# Mutating a nanobody against a halobacterial ArsR family regulator

The surface our nanobody covered was a patchwork of loops and helical stretches, rich in glutamate, arginine and proline. It belonged to an ArsR family transcriptional regulator from Halobacteria. All structures and binding effects here were model predictions, and experiments might show something different.

The target, possibly one domain of the protein: MSETDTGAADAGPFAEQQRLFTLLSQDTRHLIIQELLGHPAHLMSLAELEYMTGKSQAAIKDQLETLIDAGLLARYTYDPSEGTRDLPSQFYGFTEQGVEVLHDYKYLRGLPVARALYENTRKTEKIERHESAPRPELPDGVADALEFDEPDLDAVDGGTNR

The starting nanobody: QVQLVESGGGLVQAGGSLRLSCAASGFISSNYVAWWYRQAPGKEREWVAAIRGINGRTWYADSVKGRFTISRDNAKNTVYLQMNSLKPEDTAVYYCNVQDYISGRPMKNYWGQGTQVTVSA

Co-folded model of the target and the binder:
């Protein structure tokens, strides 16, 4: 939610709400948000986003910049992985403002469904390696807002699948 | 709060073997990924091996394939790195990293303090 004094020619009391609806509803931005909500770390590399959304890397980059400029997402760098071959060091995730907007617009109620959809998507070896790569922790305010009760996924024996 | 403790480092002659351990002193879910990294003086840190706790899938850096084996004992909350045919180039501080994917909670990322491995010619 924007708290700025408007110096622009905004039309009325619902202009900011309408702007946020437009921002959140665009096809590629919506998919980016959905995948970030479902991801177990809530932080995704560009390669992960390209694969999981099915959109081109150029389209993903453009929409990420829009979401970052709006203050909903941030770029997170994991310094210990910079220069490391075959591992990502740059990730995208929500800001505190971003999770507040998502809470206000009821997106966070969808966390268990988003997680289930993410987990049911088949992943390549490269995407599994990116998902497994070390990455920064989200700020506490963001991490706390993204908690949900999912006890039946804890300690799943997927590794017994021969 | 979880702490990772590496052990098993030391001084060994080239061609020798060492086994490193990374033990967690707290709860780690079965759905984690553990990594071994190493860093030699004046060098960038590099990954060496990784294992996914839930299914045992492993990854190895090319420089260690065939010589190093990563394994886990989930009952002991411990990950191991068996290092065989050691070379002076393997001399480094070895670090354990664990990413713990707790059900319904954001991932937690832990690092150990490191253990020195020195391989003499």
């Amino acid at each position: 939610m924007s708290e700025t004094d408007t110096g622009a020619a905004d039309a009325g009391p619902f202009a900011e709400q309408q702007r946020l609806f437009t921002l959140l509803s665009q096809d590629t931005r919506h998919l980016i948000i959905q995948e970030l909500l479902g991801h177990p770390a809530h932080l995704m590399s560009l390669a992960e986003l390209e694969y999981m959304t099915g959109k081109s890397q150029a389209a993903i980059k453009d929409q990420l910049e829009t979401l970052i400029d709006a203050g909903l997402l941030a770029r997170y760098t994991y310094d210990p992985s910079e220069g490391t071959r075959d591992l990502p060091s740059q990730f995208y995730g929500f800001t505190e403002q971003g999770v507040e907007v998502l809470h206000d617009y009821k997106y966070l109620r969808g966390l268990p469904v988003a997680r289930a959809l993410y987990e049911n998507t088949r992943k390549t070896e490269k995407i599994e390696r990116h998902e497994s790569a070390p990455r920064p922790e989200l700020p506490d305010g963001v991490a706390d807002a993204l908690e949900f009760d999912e006890p039946d996924l804890d300690a799943v024996d997927g590794g017994t699948n021969r | 709060q979880v702490q990772l403790v590496e052990s098993g480092g030391g001084l060994v002659q080239a061609g020798g073997s060492l086994r490193l351990s990374c033990a967690a002193s707290g709860f780690i879910s079965s759905n984690y990924v553990a990594w071994w990294y190493r860093q030699a003086p004046g060098k960038e840190r590099e990954w060496v091996a990784a294992i996914r706790g839930i299914n045992g899938r492993t990854w190895y850096a090319d420089s260690v394939k065939g010589r190093f084996t990563i394994s886990r004992d989930n009952a002991k909350n411990t990950v191991y790195l068996q290092m065989n045919s050691l070379k002076p180039e393997d001399t480094a501080v070895y670090y354990c990293n664990v990413q713990d994917y707790i059900s319904g909670r954001p991932m937690k990322n832990y690092w150990g303090q490191g253990t020195q491995v020195t391989v003499s010619a």

Numbering runs sequentially along each chain, without an antibody scheme. At the outset, the binder's Trp35, Tyr37 and Gln99 gathered around the target's Ser132 to Arg135. CDR2 set arginines against target glutamates, while CDR3 reached the target's Pro40, Ala41 and Phe148. Each step mutated the parent sequence, meaning the best design up to that point.

## 1. Ser103→Tyr

Against the target, the Ser103→Tyr variant was predicted to perform far worse than the parent sequence. This CDR3 serine had only grazed the target's Glu150. With tyrosine, no reliable pose emerged, so there were no new contacts to inspect. Perhaps the loop, as it then stood, could not place the large ring.

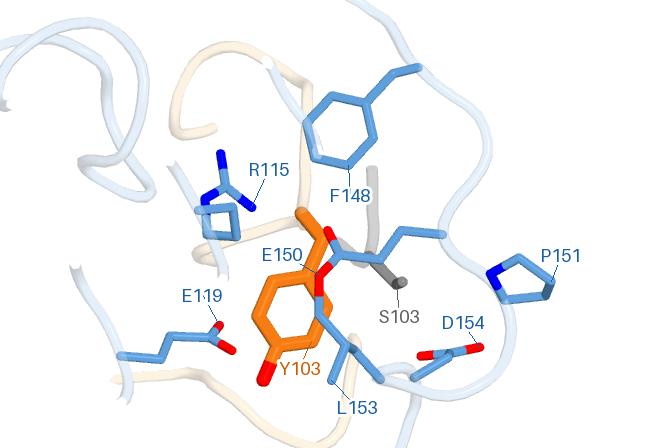
Ser103→Tyr overlaid on the parent pose near target Arg115, Phe148 and Glu150, with the old side chain gray, the new one orange and target residues blue. Throughout, dashed lines are the polar contacts of just the one model drawn; only those that persist from model to model count as bonds in the text.

## 2. Ser103→Arg and Asn109→Arg

From what the model said, Ser103→Arg with Asn109→Arg likely diminished binding severely. Asn109, in CDR3, had hydrogen-bonded to the target's Tyr78, Glu137 and Arg135 backbone. Arginines might seem suited to an acidic surface, but a long side chain could have upset that close network. The pose became uncertain, and neither mutation could be singled out.

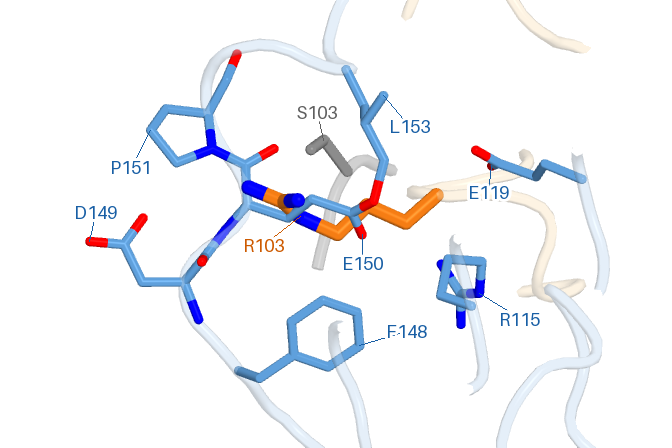
Ser103→Arg overlaid on the parent pose near target Glu119, Asp149 and Glu150.

## 3. Arg57→Lys

The Arg57→Lys variant was built from the parent sequence, and it was computed to be much the weaker binder. Arg57, in CDR2, had formed salt bridges with the target's Glu125 and Glu128. Lysine kept the charge, yet gave no dependable pose. Arginine's broader, branched tip may have been better at engaging two glutamates at once.

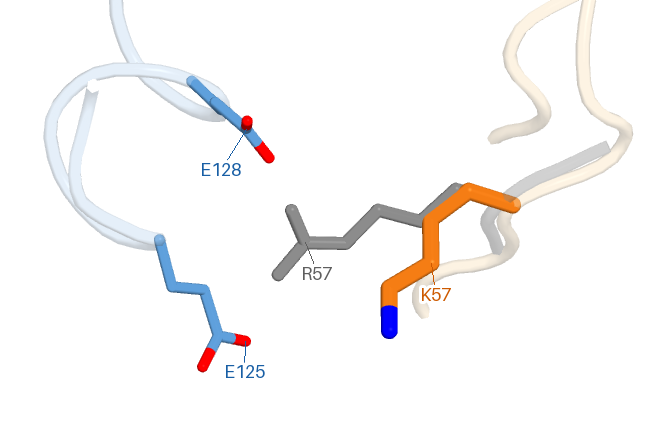
Arg57→Lys overlaid on the parent pose beside target Glu125 and Glu128.

## 4. Ser29→His

Ser29→His seemed to diminish predicted affinity sharply. This CDR1 serine had no persistent contact with the target, and the histidine variant could not be placed with confidence. The contacts did not explain the loss.

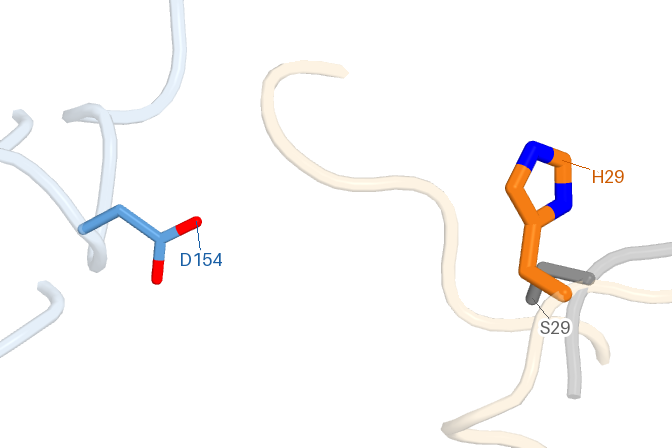
Ser29→His, with target Asp154.

## 5. Val33→Asn

With Val33→Asn, modelled binding improved greatly, and this variant became the parent sequence. Both side chains packed against the target's Ser132 from CDR1, so the visible changes lay elsewhere. The binder's Arg52 gained packing and a salt bridge with target Glu128, and its Asn55 added a hydrogen bond to the same glutamate.

In exchange, Arg52 lost its hydrogen bond to target Ser132, Gln99 its bond to the target Arg135 backbone, and Trp47 its contact with target Thr84. A small polar residue may have suited this polar spot better than valine, letting CDR2 settle around Glu128.

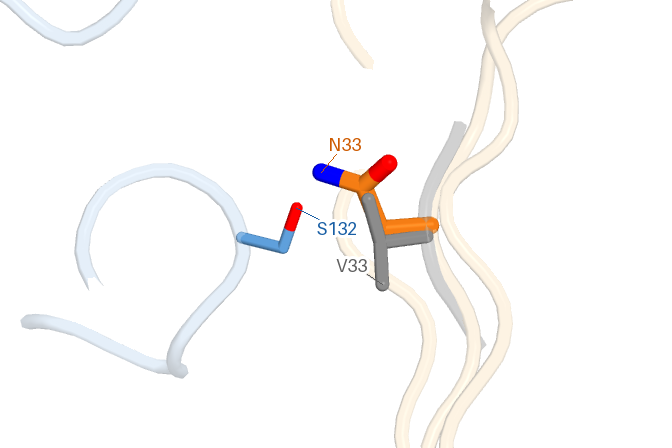
Val33→Asn beside target Ser132.

## 6. Asn33→Val and Met107→Ser

The variant carrying Asn33→Val and Met107→Ser performed far worse than the parent sequence in the prediction. Met107, in CDR3, had rested on the target's Ala41 and Arg135, whereas serine merely brushed target Glu137. The pose shifted. Valine still met target Ser132, but the bonds from binder Arg52 and Asn55 to target Glu128 disappeared. Given step 5, the reversion probably contributed, and the serine's share was unclear.

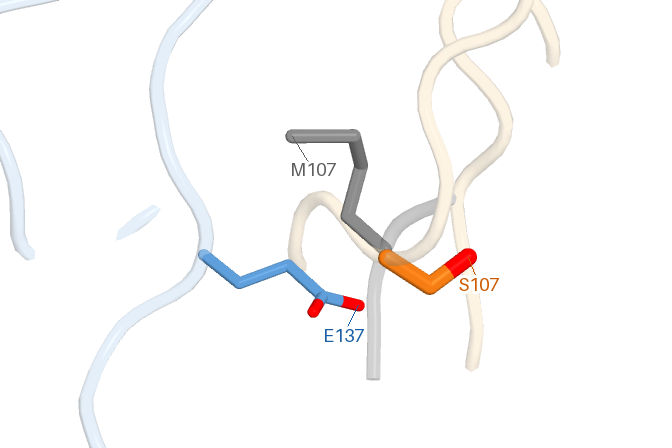
Met107→Ser near target Glu137, with the old binder laid onto the new pose.

## 7. Tyr101→Lys and Asn109→Lys

According to the model, Tyr101→Lys with Asn109→Lys likely weakened binding a great deal, and no convincing pose remained. The CDR3 tyrosine had lain against the target's Pro40 and Ala41, a nonpolar patch with little to offer a charged amine. Lysine at 109 also put the asparagine's hydrogen bonds at risk. Either change could have been responsible.

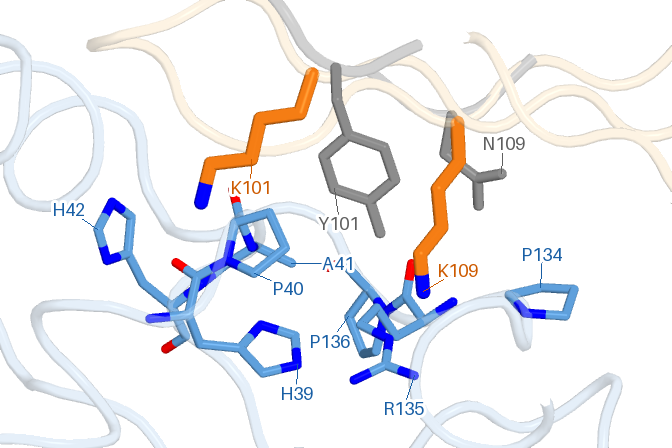
Tyr101→Lys and Asn109→Lys overlaid on the parent pose near target Pro40, Ala41 and Arg135.

## 8. Trp59→Arg and Asn97→Glu

Built from the parent sequence, the Trp59→Arg and Asn97→Glu variant was expected to be by far the weaker binder. Trp59, in CDR2, had spread across the target's Glu125, Glu128, Arg129 and Ser132, hydrogen-bonding to Glu125. Asn97, in CDR3, had touched target Pro134. The variant had no trustworthy pose. Losing the broad ring, placing a charge against proline, or both, could have caused that.

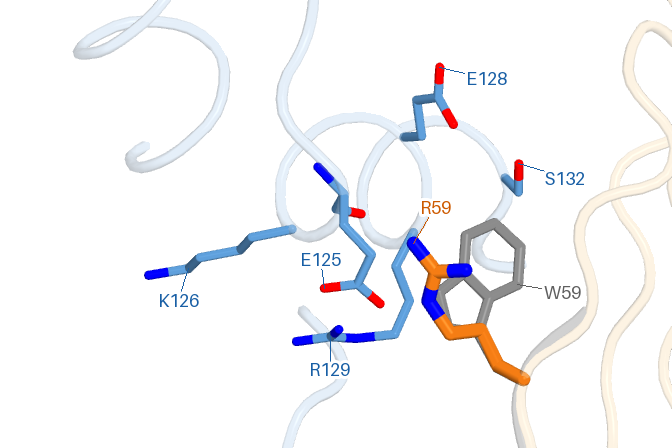
Trp59→Arg overlaid on the parent pose among target Glu125, Glu128, Arg129 and Ser132.

## 9. Met107→His

Met107→His seemed to leave predicted affinity about intact, and the parent sequence was retained. Histidine gave up methionine's packing on target Ala41 and Arg135 and only skimmed target Glu137. CDR2 also lost some contacts with the target's glutamates. Meanwhile, binder Trp35 reached target Arg129, Tyr37 reached target Leu87, and Arg45 bonded to the target Pro80 backbone. These gains may have offset the losses.

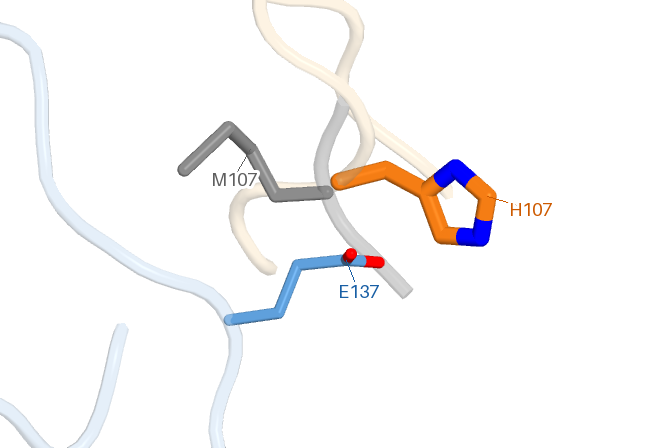
Met107→His near target Glu137, with the old binder laid onto the new pose.

## 10. Gly104→Asp and Lys108→His

As for Gly104→Asp with Lys108→His, computed binding suffered badly, and the pose was unresolved. In CDR3, Gly104 had shared a backbone hydrogen bond with the target's Phe148, while Lys108 had hardly met target Glu137. Aspartate would restrict the backbone and bring negative charge to an already acidic target loop. That made it a plausible cause, though it was never tested alone.

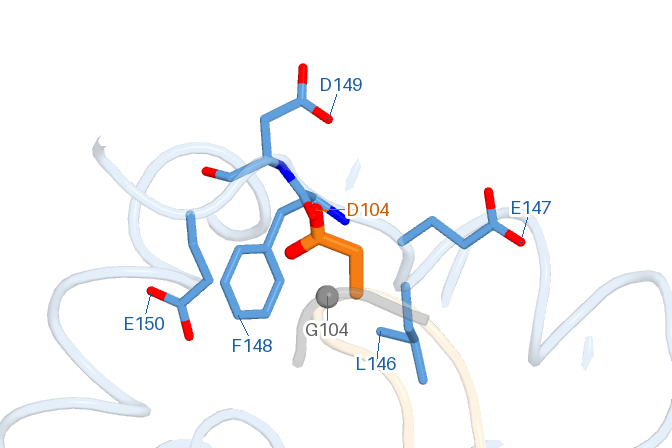
Gly104→Asp overlaid on the parent pose near target Glu147, Phe148 and Asp149.

## 11. Asn33→Val and Pro106→Ser

Against the target, the Asn33→Val and Pro106→Ser variant was predicted to fall far short of the parent sequence. Pro106, in CDR3, had packed on the target's Ala143 and Glu147, and the variant could not be positioned reliably. Because it also undid the favorable mutation of step 5, we learned little about serine at 106.

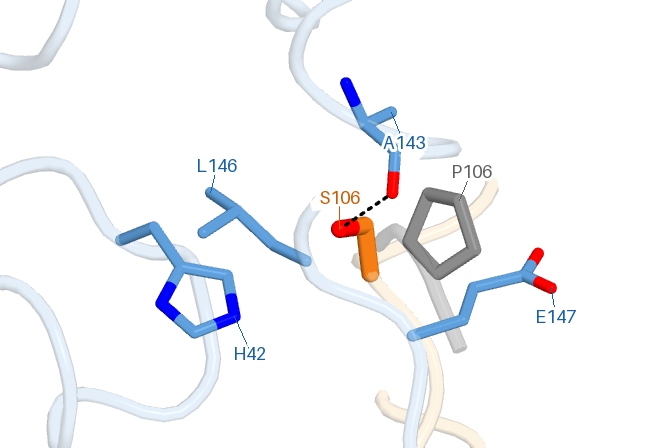
Pro106→Ser near target Ala143 and Glu147.

## 12. Met107→Ala

From the model's account, Met107→Ala likely diminished binding. Alanine still touched the target's Ala41 but no longer reached its Arg135, while binder Pro106 picked up target His42. Histidine had lost the Arg135 contact too, without a net penalty, so that contact was not the whole story. The position may simply have preferred some bulk.

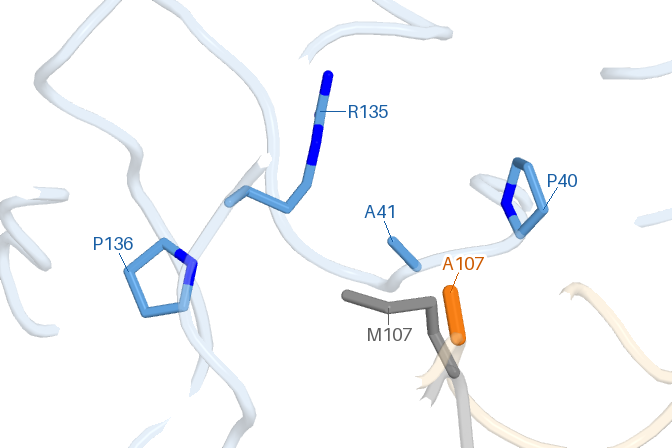
Met107→Ala near target Pro40, Ala41 and Arg135.

## 13. Asn33→Arg and Ser103→Leu

The Asn33→Arg and Ser103→Leu variant came out as much the weaker binder in the model, with no credible pose. Arginine may have been too long for the space beside target Ser132. Leucine, for its part, could not keep the hydrogen bond that Ser103 was by then making to target Glu150. The two effects could not be separated.

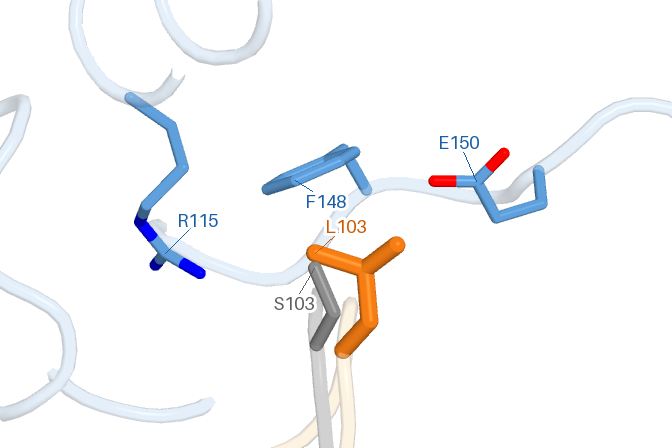
Ser103→Leu near target Arg115, Phe148 and Glu150.

## 14. Ile102→Pro

Ile102→Pro seemed to enhance predicted affinity, and it was carried into the parent sequence. Neither residue made lasting contact with the target, and the only contact change elsewhere was that binder Asn109 stopped packing on target Glu137. The contacts therefore offered no explanation. Proline restricts the backbone, so it may have steadied CDR3 in a useful shape.

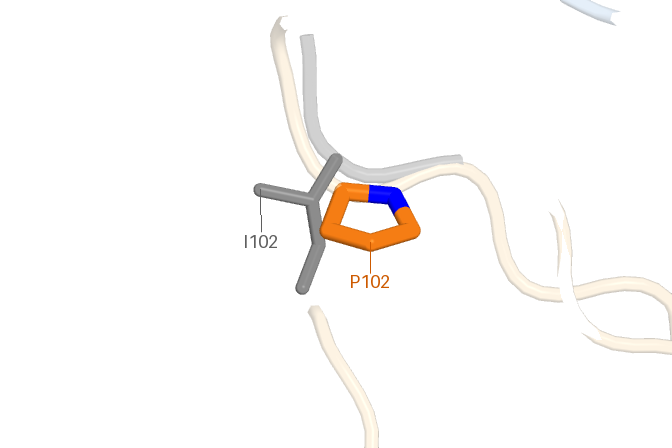
Ile102→Pro, with no target residue close enough to be drawn.

## 15. Arg57→Lys and Arg105→Tyr

With Arg57→Lys and Arg105→Tyr, modelled binding suffered. Lysine kept the salt bridge to target Glu128 but lost arginine's packing on Glu125, and binder Asn55 let go of Glu128. In CDR3, Arg105 had formed a salt bridge with target Asp149 and a hydrogen bond to the target Phe148 backbone. Tyrosine kept the packing on target Glu147 but traded those bonds for contact with target Ala143 and a hydrogen bond to target Asp144. Step 3 cast suspicion on the lysine, although the lost charge at 105 could also have mattered.

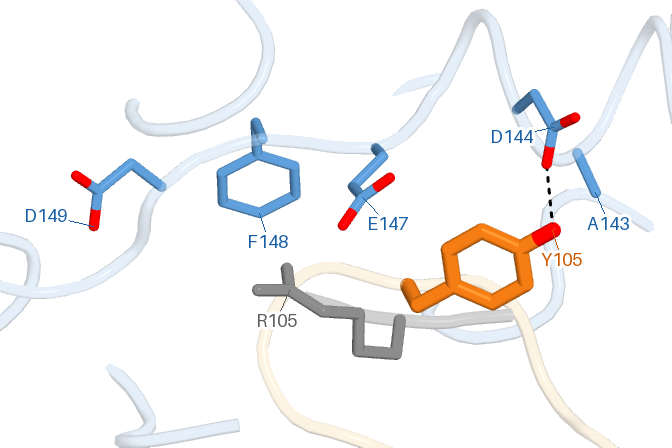
Arg105→Tyr near target Asp144, Glu147 and Asp149.

## 16. Ser103→Tyr and Pro106→Ala

The variant with Ser103→Tyr and Pro106→Ala was predicted to perform better than the parent sequence, and replaced it. Tyrosine gave up serine's hydrogen bond to target Glu150 but packed against the target's Arg115, Phe148 and Glu150. Alanine only lightly touched target Ala143 and Glu147, where proline had packed.

Recall that the same tyrosine fared very poorly in step 1. Here it had Asn33, Pro102 and Ala106 around it in the binder, which may have let the loop present the ring differently. Neither new mutation could be credited alone.

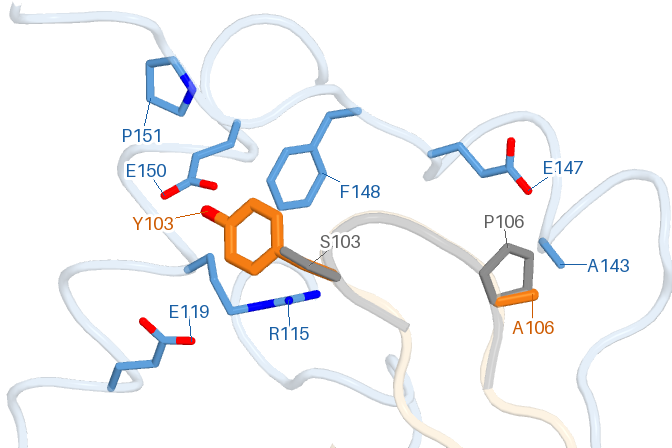
Ser103→Tyr and Pro106→Ala near target Arg115, Glu147, Phe148 and Glu150.

## What this target wanted

The best design carried Val33→Asn, Ile102→Pro, Ser103→Tyr and Pro106→Ala. It was predicted to bind far better than the starting nanobody, with a confidently modelled interface.

Its sequence: QVQLVESGGGLVQAGGSLRLSCAASGFISSNYNAWWYRQAPGKEREWVAAIRGINGRTWYADSVKGRFTISRDNAKNTVYLQMNSLKPEDTAVYYCNVQDYPYGRAMKNYWGQGTQVTVSA

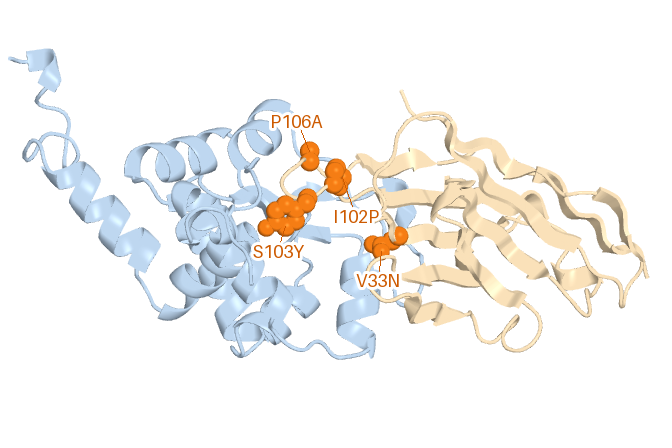
The final complex, with the target pale blue, the binder pale orange and side chains that differ from the start as orange spheres.

The predictions favored a small polar asparagine at binder position 33, against target Ser132. Around it, the binder's Trp35, Tyr37, Trp47 and Gln99 together covered target Leu87 and Ser132 to Pro134, and Trp111 bonded to target Tyr78, though none was varied. Facing the target's Glu125, Glu128 and Glu131, the favored CDR2 offered arginines at 52 and 57, a hydrogen-bonding Asn55 and the broad ring of Trp59.

In CDR3, the predictions favored proline at 102 and some bulk at 107, either methionine or histidine. Tyrosine at 103 was favored only in the later loop, together with Ala106. The best design also kept Tyr101 on the target's nonpolar Pro40 and Ala41, Gly104 and Arg105 along target Phe148 and Asp149, and the hydrogen bonds of Asn109, although these positions were only changed in pairs.

The clearest things to avoid were histidine at 29, valine at 33, lysine at 57 and alanine at 107. Every variant that introduced a charge at a neutral position also fared far worse, though always alongside a second mutation. Acidic as this surface was, the predictions favored well-placed arginines and close packing over simply adding positive charge.